# Seventeen Questions for One Binder: Edits Against YbeY

Our target is YbeY, an endoribonuclease involved in processing ribosomal RNA, here from the Parcubacteria group. Our binder is a helical miniprotein of 77 residues.

Target sequence: MEKKFARMKNDILGKNYSLSIAYVTPAKSRELNKKYRKKDKATNVLAFPLRKDMGELVLCPGVIKKEAKNFGRTFEQFLGFLVIHGMLHLKGGQHSSKMGREEEKYDKKYFSRDRRRVIRNPRRGGRIPKRRNES

Starting binder: QLLFLFLHEFLESPDPKEQKKARKEVLKILRENGVKEKNVKKVEKLMKENPGYGMSAKQKEEIIKEVAKLFKNLQQQ

Computed backbone of the complex, before any changes:
Amino acid sequence: MEKKFARMKNDILGKNYSLSIAYVTPAKSRELNKKYRKKDKATNVLAFPLRKDMGELVLCPGVIKKEAKNFGRTFEQFLGFLVIHGMLHLKGGQHSSKMGREEEKYDKKYFSRDRRRVIRNPRRGGRIPKRRNES
Amino acid sequence: QLLFLFLHEFLESPDPKEQKKARKEVLKILRENGVKEKNVKKVEKLMKENPGYGMSAKQKEEIIKEVAKLFKNLQQQ
């Protein structure tokens, strides 16, 4: 897992980018989210582009594990997606269809083993649970 | 473990208590990841001689480059 993230970092952010990946408790995630995003709740990933060539990804395994169940994914599958998502944000990506296509590309490149178990032919509308809203 | 975020807090926080705490966390992380004590003490000396929020941009850059260099060396091993 760690060597794969290093290859992903070089691929997405460049070899000269310094990336720190931290795993934190829900309490620490909540603290950072409140301090830097003004949201008083734990979250799955926070991305801090501290400099042009330096950033921090903060991952919360407790939140990730709960949400992975909701998306019908293993912890490892969802963690991998969130790391890609975080790196694309550090690169300067915005929530867009372009970012979604890049997420799918890197997920396929680095985590394609999960496709061997399930036939995936998504039509319009997607088969992965929406991040947008269910309420 | 939050290395660069604690480094940022050391450099930019106006609160001396936050600066001291962040410095200690940076040094702790470097030790926990196997950085040799002589190099940790070099970073500690730089941090203690140059209080974070009062530093020039050049002084901040020196500390950042030293920490980043040590971090990259760990990832290559």
């Amino acid at each position: 897992m760690e060597k794969k993230f290093a290859r992903m970092k070089n691929d997405i952010l460049g070899k000269n980018y310094s990336l720190s990946i931290a795993y934190v408790t829900p309490a620490k995630s909540r603290e950072l989210n409140k301090k830097y995003r003004k949201k008083d709740k734990a979250t799955n990933v926070l991305a801090f582009p501290l400099r042009k060539d330096m950033g921090e990804l903060v991952l919360c395994p407790g939140v990730i594990k709960k949400e992975a169940k909701n998306f019908g994914r293993t912890f490892e599958q969802f963690l991998g997606f969130l790391v890609i998502h975080g790196m694309l944000h550090l690169k300067g990506g915005q929530h867009s269809s372009k970012m979604g296509r890049e997420e799918e590309k890197y997920d396929k490149k680095y985590f394609s083993r999960d496709r061997r178990r399930v036939i995936r032919n998504p039509r319009r509308g997607g088969r992965i649970p929406k991040r947008r809203n269910e309420s | 473990q939050l290395l660069f975020l604690f480094l940022h807090e050391f450099l930019e926080s106006p609160d001396p208590k936050e600066q001291k705490k962040a410095r200690k966390e940076v040094l702790k992380i470097l030790r926990e990841n196997g950085v040799k004590e002589k190099n940790v003490k070099k970073v500690e000396k730089l941090m203690k001689e140059n209080p974070g929020y009062g530093m020039s941009a050049k002084q901040k850059e020196e500390i950042i480059k030293e920490v980043a260099k040590l971090f990259k060396n760990l990832q290559q091993q």

Look first at the target's site. Its strands offer a greasy surface: Ala22, Val24, Phe48, Leu50, Met54 and Val58. A helix beside them adds Leu32 and Tyr36, plus two positive charges, Lys28 and Lys35. Arg51 is positive too, and Glu56 is negative.

The binder meets this site with its N-terminal loop, helix 1 and helix 4, while Glu18 on helix 2 pairs with the target's Lys35. Structures and outcomes alike are computed, not measured, so hear each one as a prediction.

We test each design against the template, the best design so far. Edits join the template only when the design is predicted to bind better.

## 1. Positions 5 and 61

A colleague thinks L5A + E61D binds the target more poorly than the template. Is that so?

**Result:** Yes, L5A + E61D is predicted to bind far more weakly, and the template stays. In the template, Leu5 on helix 1 packs against the target's Leu32, Tyr36 and Phe48, while Glu61 on helix 4 forms a salt bridge with Arg51. Neither new side chain can be placed reliably. Alanine probably fills too little of the greasy space, but the edits come as a pair.

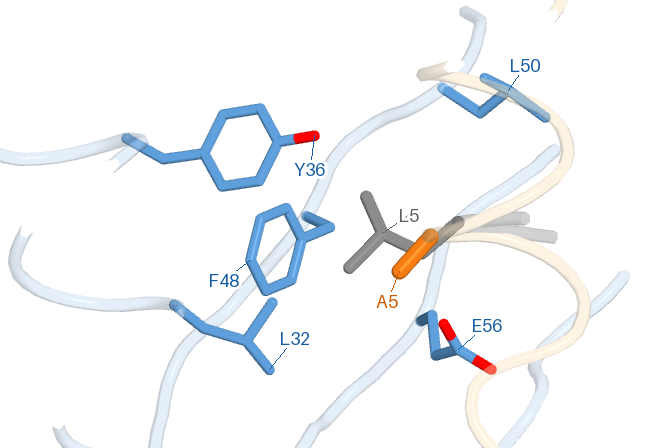
The L5A edit, old side chain gray and new one orange, with target residues Leu32, Tyr36, Phe48, Leu50 and Glu56 in blue. In every panel, a dashed line is a polar contact in that particular model; the discussion ignores those that don't recur across predictions.

## 2. Positions 71 and 75

Would F71L + Q75A hurt the binder's grip on the target?

**Result:** Yes, F71L + Q75A is expected to weaken binding, and the template stays. Phe71, on helix 4, lies against the target's Leu19 and Ser20; Gln75 has no steady contact there. The model is unsure where either replacement sits. Losing the aromatic ring is the likelier cause, though the pair cannot prove it.

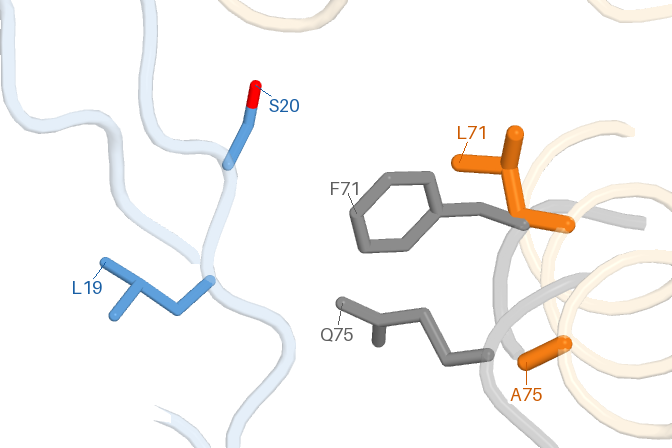
The F71L and Q75A edits near target residues Leu19 and Ser20.

## 3. Positions 3 and 64

Could L3K + I64Q give the binder a tighter hold on the target?

**Result:** No, L3K + I64Q is predicted to hold far more loosely, so the template is unchanged. Leu3, on helix 1, only grazes the target's Ser20 and Glu56. Ile64, on helix 4, packs against Arg51 and Met54. The new contacts are unresolved. Both edits swap a greasy side chain for a polar one, which may be the trouble, but we can't yet divide the blame.

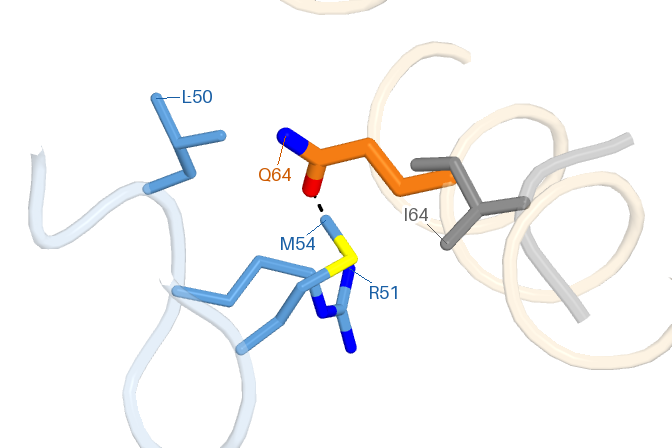
The I64Q edit near target residues Leu50, Arg51 and Met54.

## 4. Positions 33 and 61

What is your best estimate: does N33M + E61D strengthen, weaken or preserve binding?

**Result:** It strengthens binding, by this computed estimate, and N33M + E61D joins the template. Residue 33, on helix 2, has no steady target contact before or after. At position 61, the salt bridge with the target's Arg51 is no longer steady once aspartate replaces glutamate. So the contacts don't explain the gain, and neither edit can claim it.

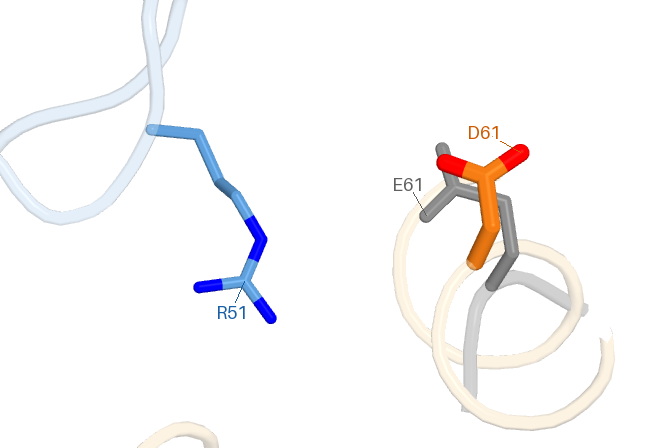
The E61D edit near target residue Arg51.

## 5. Positions 2 and 9

My colleague expects L2Y + E9F to bind more poorly than the template. Do you agree?

**Result:** Agree: L2Y + E9F is predicted to be far weaker, and the template stays. Leu2, in the N-terminal loop, packs on the target's Ala22, Val24 and Val58, and its backbone hydrogen-bonds to Glu56. Glu9, on helix 1, has a salt bridge with Lys35 and a hydrogen bond to Tyr36. The replacements have no dependable placement. Phenylalanine has no charge to offer Lys35, which probably costs something, but tyrosine's share is unknown.

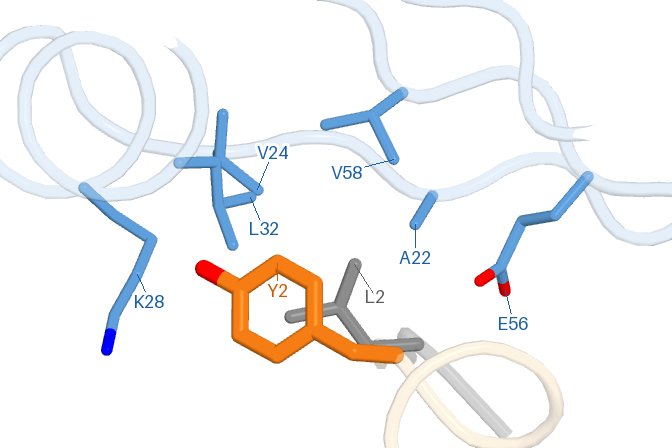
The L2Y edit near target residues Ala22, Val24, Lys28, Leu32, Glu56 and Val58.

## 6. Position 2 alone

Would L2R hurt the binder's grip on the target?

**Result:** Yes, L2R is modelled as a weaker binder, so Leu2 stays in the template. That leucine nestles against the target's Ala22, Val24 and Val58; where the arginine goes is uncertain. A long, charged side chain is probably a poor match for such greasy neighbors.

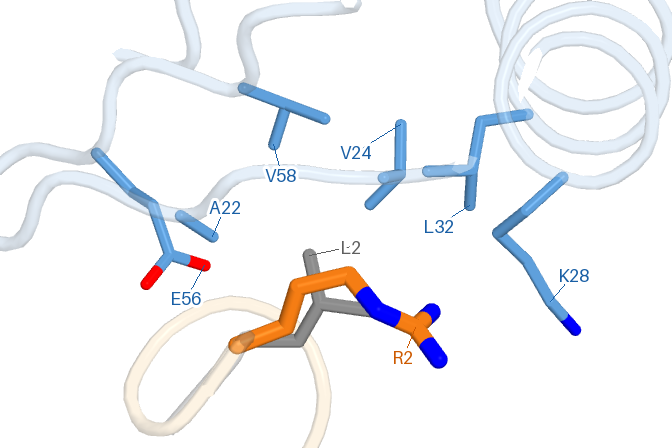
The L2R edit near target residues Ala22, Val24, Lys28, Leu32, Glu56 and Val58.

## 7. Position 3 alone

Could L3S give the binder a tighter hold on the target?

**Result:** No, L3S is predicted to give a far looser hold, and the template keeps Leu3. This helix 1 residue makes only slight contact with the target's Ser20 and Glu56, and the serine's position is unclear. Such thin contacts don't explain so large a loss. Perhaps the leucine's greasy bulk supports the binder itself.

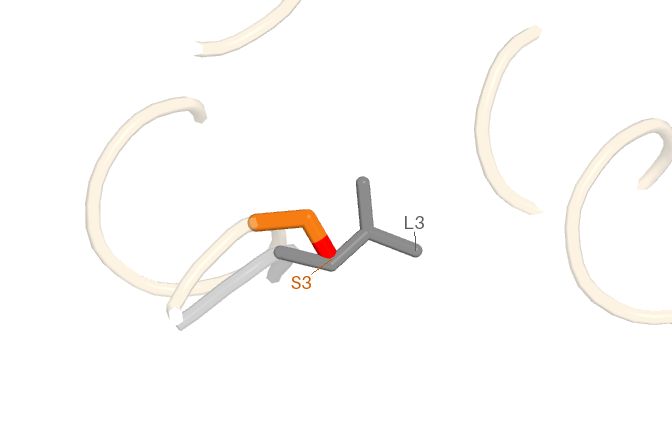
The L3S edit, with no target residue close enough to be drawn.

## 8. Positions 4 and 64

Does F4L + I64L strengthen, weaken or preserve binding? Give your best estimate.

**Result:** It weakens binding greatly, by this modelled estimate, and the template stands. Phe4, on helix 1, packs on the target's Ser18, Ser20 and Met54, with a backbone hydrogen bond to Glu56. Ile64 covers Arg51 and Met54. Neither leucine is placed with confidence. Leucine lacks phenylalanine's flat ring, a plausible loss at position 4, though position 64 changes too.

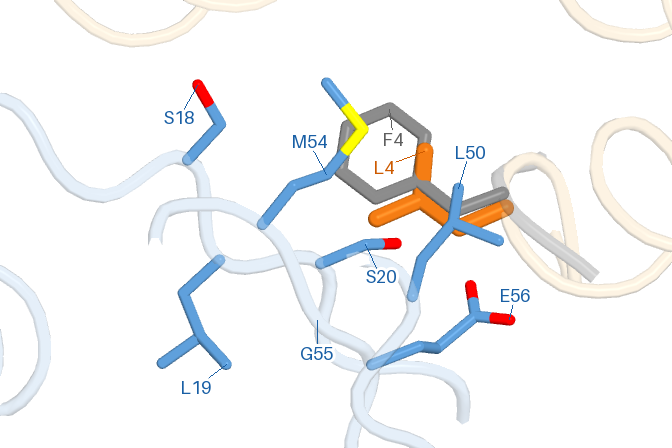
The F4L edit near target residues Ser18, Leu19, Ser20, Leu50, Met54, Gly55 and Glu56.

## 9. Positions 4 and 71

Is my colleague right that F4R + F71S binds more poorly than the template?

**Result:** Right again: F4R + F71S is predicted to bind far more weakly, and the template stays. Phe4 packs on the target's Ser18, Ser20 and Met54; Phe71 packs on Ser18, Leu19 and Ser20. The model can't settle either new side chain. Two aromatic rings give way to polar groups at once, which likely strips greasy contact, in proportions we can't assign.

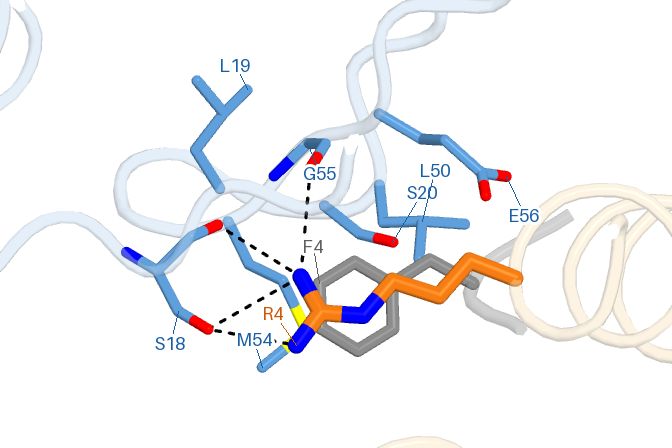
The F4R edit near target residues Ser18, Leu19, Ser20, Leu50, Met54, Gly55 and Glu56.

## 10. Positions 4 and 9

Would F4M + E9Y hurt the binder's grip on the target?

**Result:** Yes, F4M + E9Y is expected to weaken binding severely, and the template is kept. Phe4 meets the target's Ser18, Ser20 and Met54, while Glu9 bonds with Lys35 and Tyr36. The new contacts remain undetermined. Tyrosine can't replace glutamate's negative charge beside Lys35, a likely cost, but methionine may share the blame.

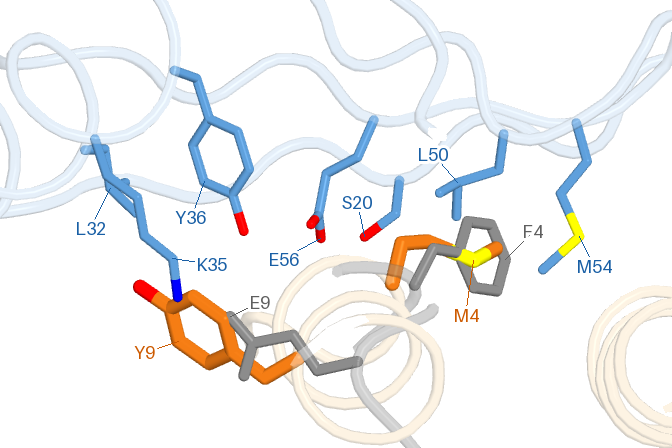
The F4M and E9Y edits near target residues Ser20, Leu32, Lys35, Tyr36, Leu50, Met54 and Glu56.

## 11. Position 64 alone

Could I64V give the binder a tighter hold on the target?

**Result:** Yes, I64V is predicted to hold more tightly, and it joins the template. On helix 4, valine packs on the target's Arg51 and Met54, just as isoleucine does. Valine is slightly smaller and still greasy, but with the contacts unchanged, the list doesn't tell us why it gains.

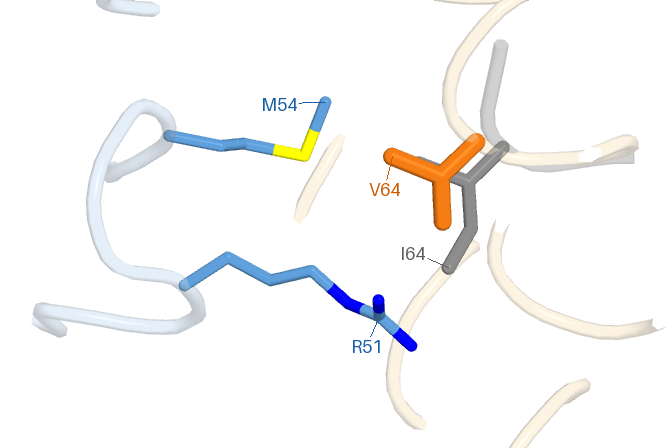
The I64V edit near target residues Arg51 and Met54.

## 12. Positions 5 and 6

What is your best estimate for L5V + F6Y: stronger, weaker or preserved binding?

**Result:** Far stronger, by this computed estimate, and L5V + F6Y joins the template. On helix 1, Val5 gives up the target's Leu32 and Tyr36 but keeps Phe48 and the backbone hydrogen bond to Glu56. Residue 6 goes from no steady contact to a hydrogen bond with Lys28. Nearby, Phe4 gains Leu50, Gly55 and Glu56 while losing Leu19. Tyrosine's added hydroxyl may help, but the edits are never separated.

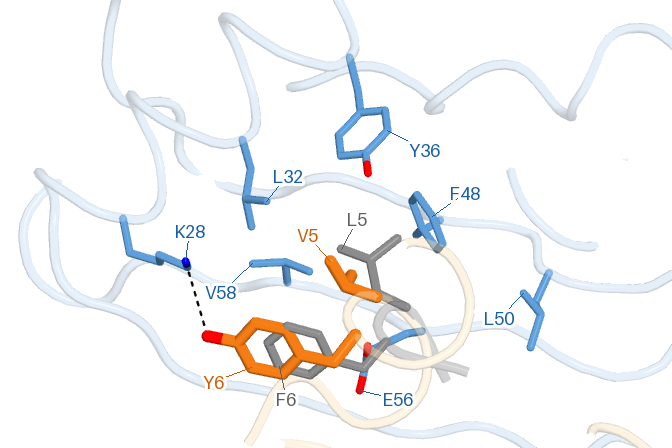
The L5V and F6Y edits near target residues Lys28, Leu32, Tyr36, Phe48, Leu50, Glu56 and Val58.

## 13. Positions 39 and 74

My colleague thinks N39D + L74A binds more poorly than the template. True?

**Result:** No, N39D + L74A is predicted to bind about equally well, and the template stays. Residue 39 on helix 3 and residue 74 on helix 4 have no steady target contact before or after, which fits the flat outcome. Elsewhere, Leu2 trades packing on the target's Leu32 for a backbone hydrogen bond to Glu56.

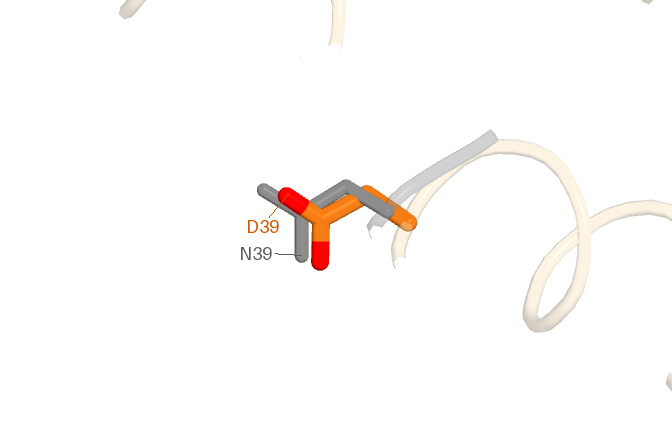
The N39D edit, with no target residue close enough to be drawn.

## 14. Positions 64 and 66

Would V64Q + E66L hurt the binder's grip on the target?

**Result:** Yes, V64Q + E66L is predicted to weaken it greatly, and the template stays. On helix 4, Gln64 gains a hydrogen bond to the target's Arg51 but loses Met54. Residue 66 has no steady target contact either way. Polar glutamine probably suits Met54 less well than valine, but the pair leaves the shares open.

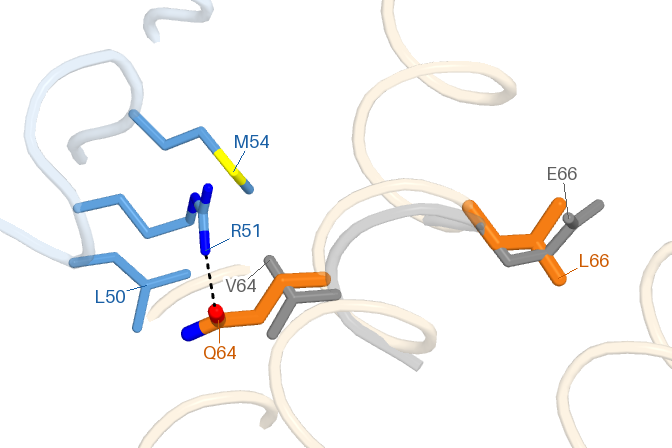
The V64Q and E66L edits near target residues Leu50, Arg51 and Met54.

## 15. Position 64 again

Could V64Q, on its own, give the binder a tighter hold on the target?

**Result:** No, V64Q is predicted to give a looser hold, so Val64 remains in the template. Glutamine again hydrogen-bonds to the target's Arg51 and loses Met54. Even a new hydrogen bond from Lys72 to the backbone of Asn16 doesn't rescue it. The greasy contact seems worth more here than the polar one. Since the loss is smaller than in the previous design, E66L probably adds harm there, for reasons the contacts don't show.

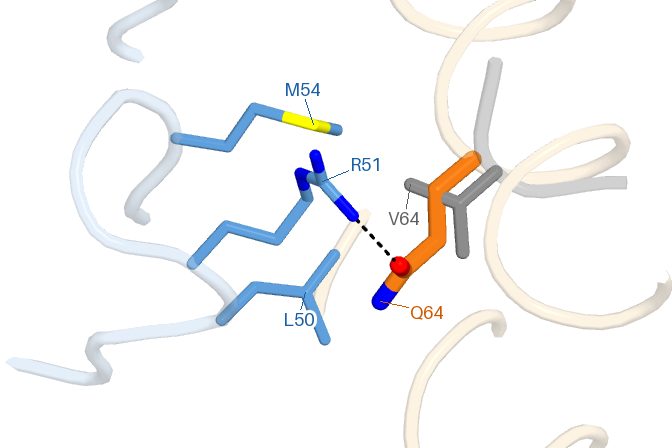
The V64Q edit near target residues Leu50, Arg51 and Met54.

## 16. Positions 8 and 64

Does H8L + V64Q strengthen, weaken or preserve binding, by your best estimate?

**Result:** It weakens binding, by this modelled estimate, and the template stays. On helix 1, Leu8 packs on the target's Tyr36 and Phe48, as His8 does. Here Gln64 keeps both Arg51 and Met54, yet the design still loses, so lost contact can't be the whole story; glutamine's polarity may matter in itself. The binder's Lys65 also comes close to Arg51, like charge near like. H8L brings no clear rescue.

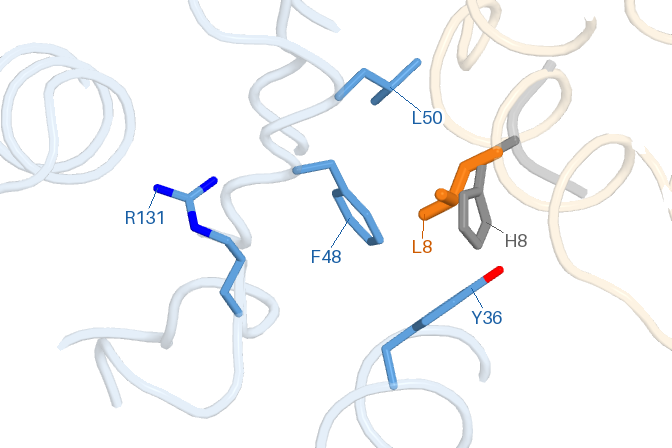
The H8L edit near target residues Tyr36, Phe48, Leu50 and Arg131.

## 17. Positions 64 and 73

Is my colleague correct that V64Q + N73E binds more poorly than the template?

**Result:** Correct, V64Q + N73E is predicted to bind more weakly, and the template stays. Gln64 once more takes a hydrogen bond to the target's Arg51 and gives up Met54. Residue 73, also on helix 4, has no steady target contact before or after. V64Q alone already weakens binding, so it probably accounts for much of this loss.

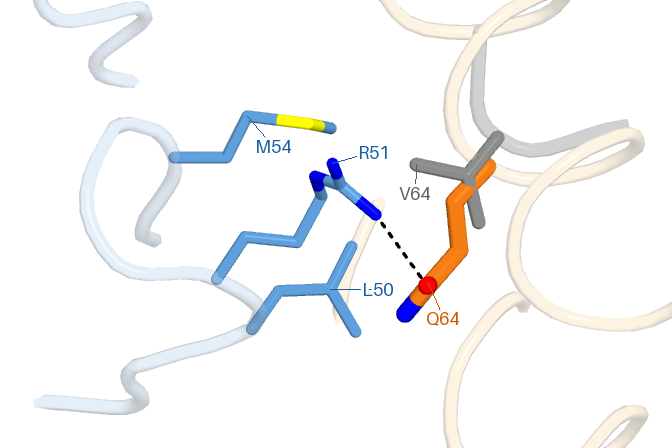
The V64Q edit near target residues Leu50, Arg51 and Met54.

## The best design

The overall best is the template from design 12, carrying N33M, E61D, I64V, L5V and F6Y. It is predicted to bind far better than the start, and its modelled interface is confident. In this model, Asp61 does form a salt bridge with the target's Arg51.

Final binder: QLLFVYLHEFLESPDPKEQKKARKEVLKILREMGVKEKNVKKVEKLMKENPGYGMSAKQKDEIVKEVAKLFKNLQQQ

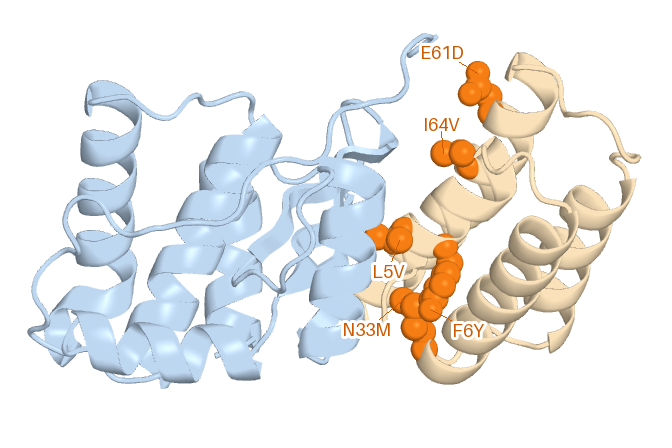
The whole final complex, target pale blue and binder pale orange, with side chains that differ from the start as orange spheres.

## What this target wants from a binder

What do the predictions favor? Start with the N-terminal end. Position 2 wants a greasy leucine against Ala22, Val24 and Val58; arginine alone weakens it. Position 3 wants leucine too, although its target contacts are slight, and serine alone is very costly.

Position 4 favors phenylalanine. Leucine, arginine and methionine all appear in much weaker designs, though always alongside another edit. At position 5, valine does well with Tyr6, whose hydrogen bond reaches Lys28, while alanine does badly in company with E61D.

Keep a negative charge at position 9 for Lys35: both aromatic replacements sit in poor designs, again never alone. Glu18 pairs with the same lysine but is never tested.

On helix 4, position 64 favors a compact, greasy valine over glutamine, even when glutamine bonds to Arg51. Position 71 probably wants its aromatic ring. An acid at position 61 can pair with Arg51, but aspartate's own effect is never isolated.

So match grease with grease, set acids against the lysines, and avoid trading buried greasy contact for a single polar bond.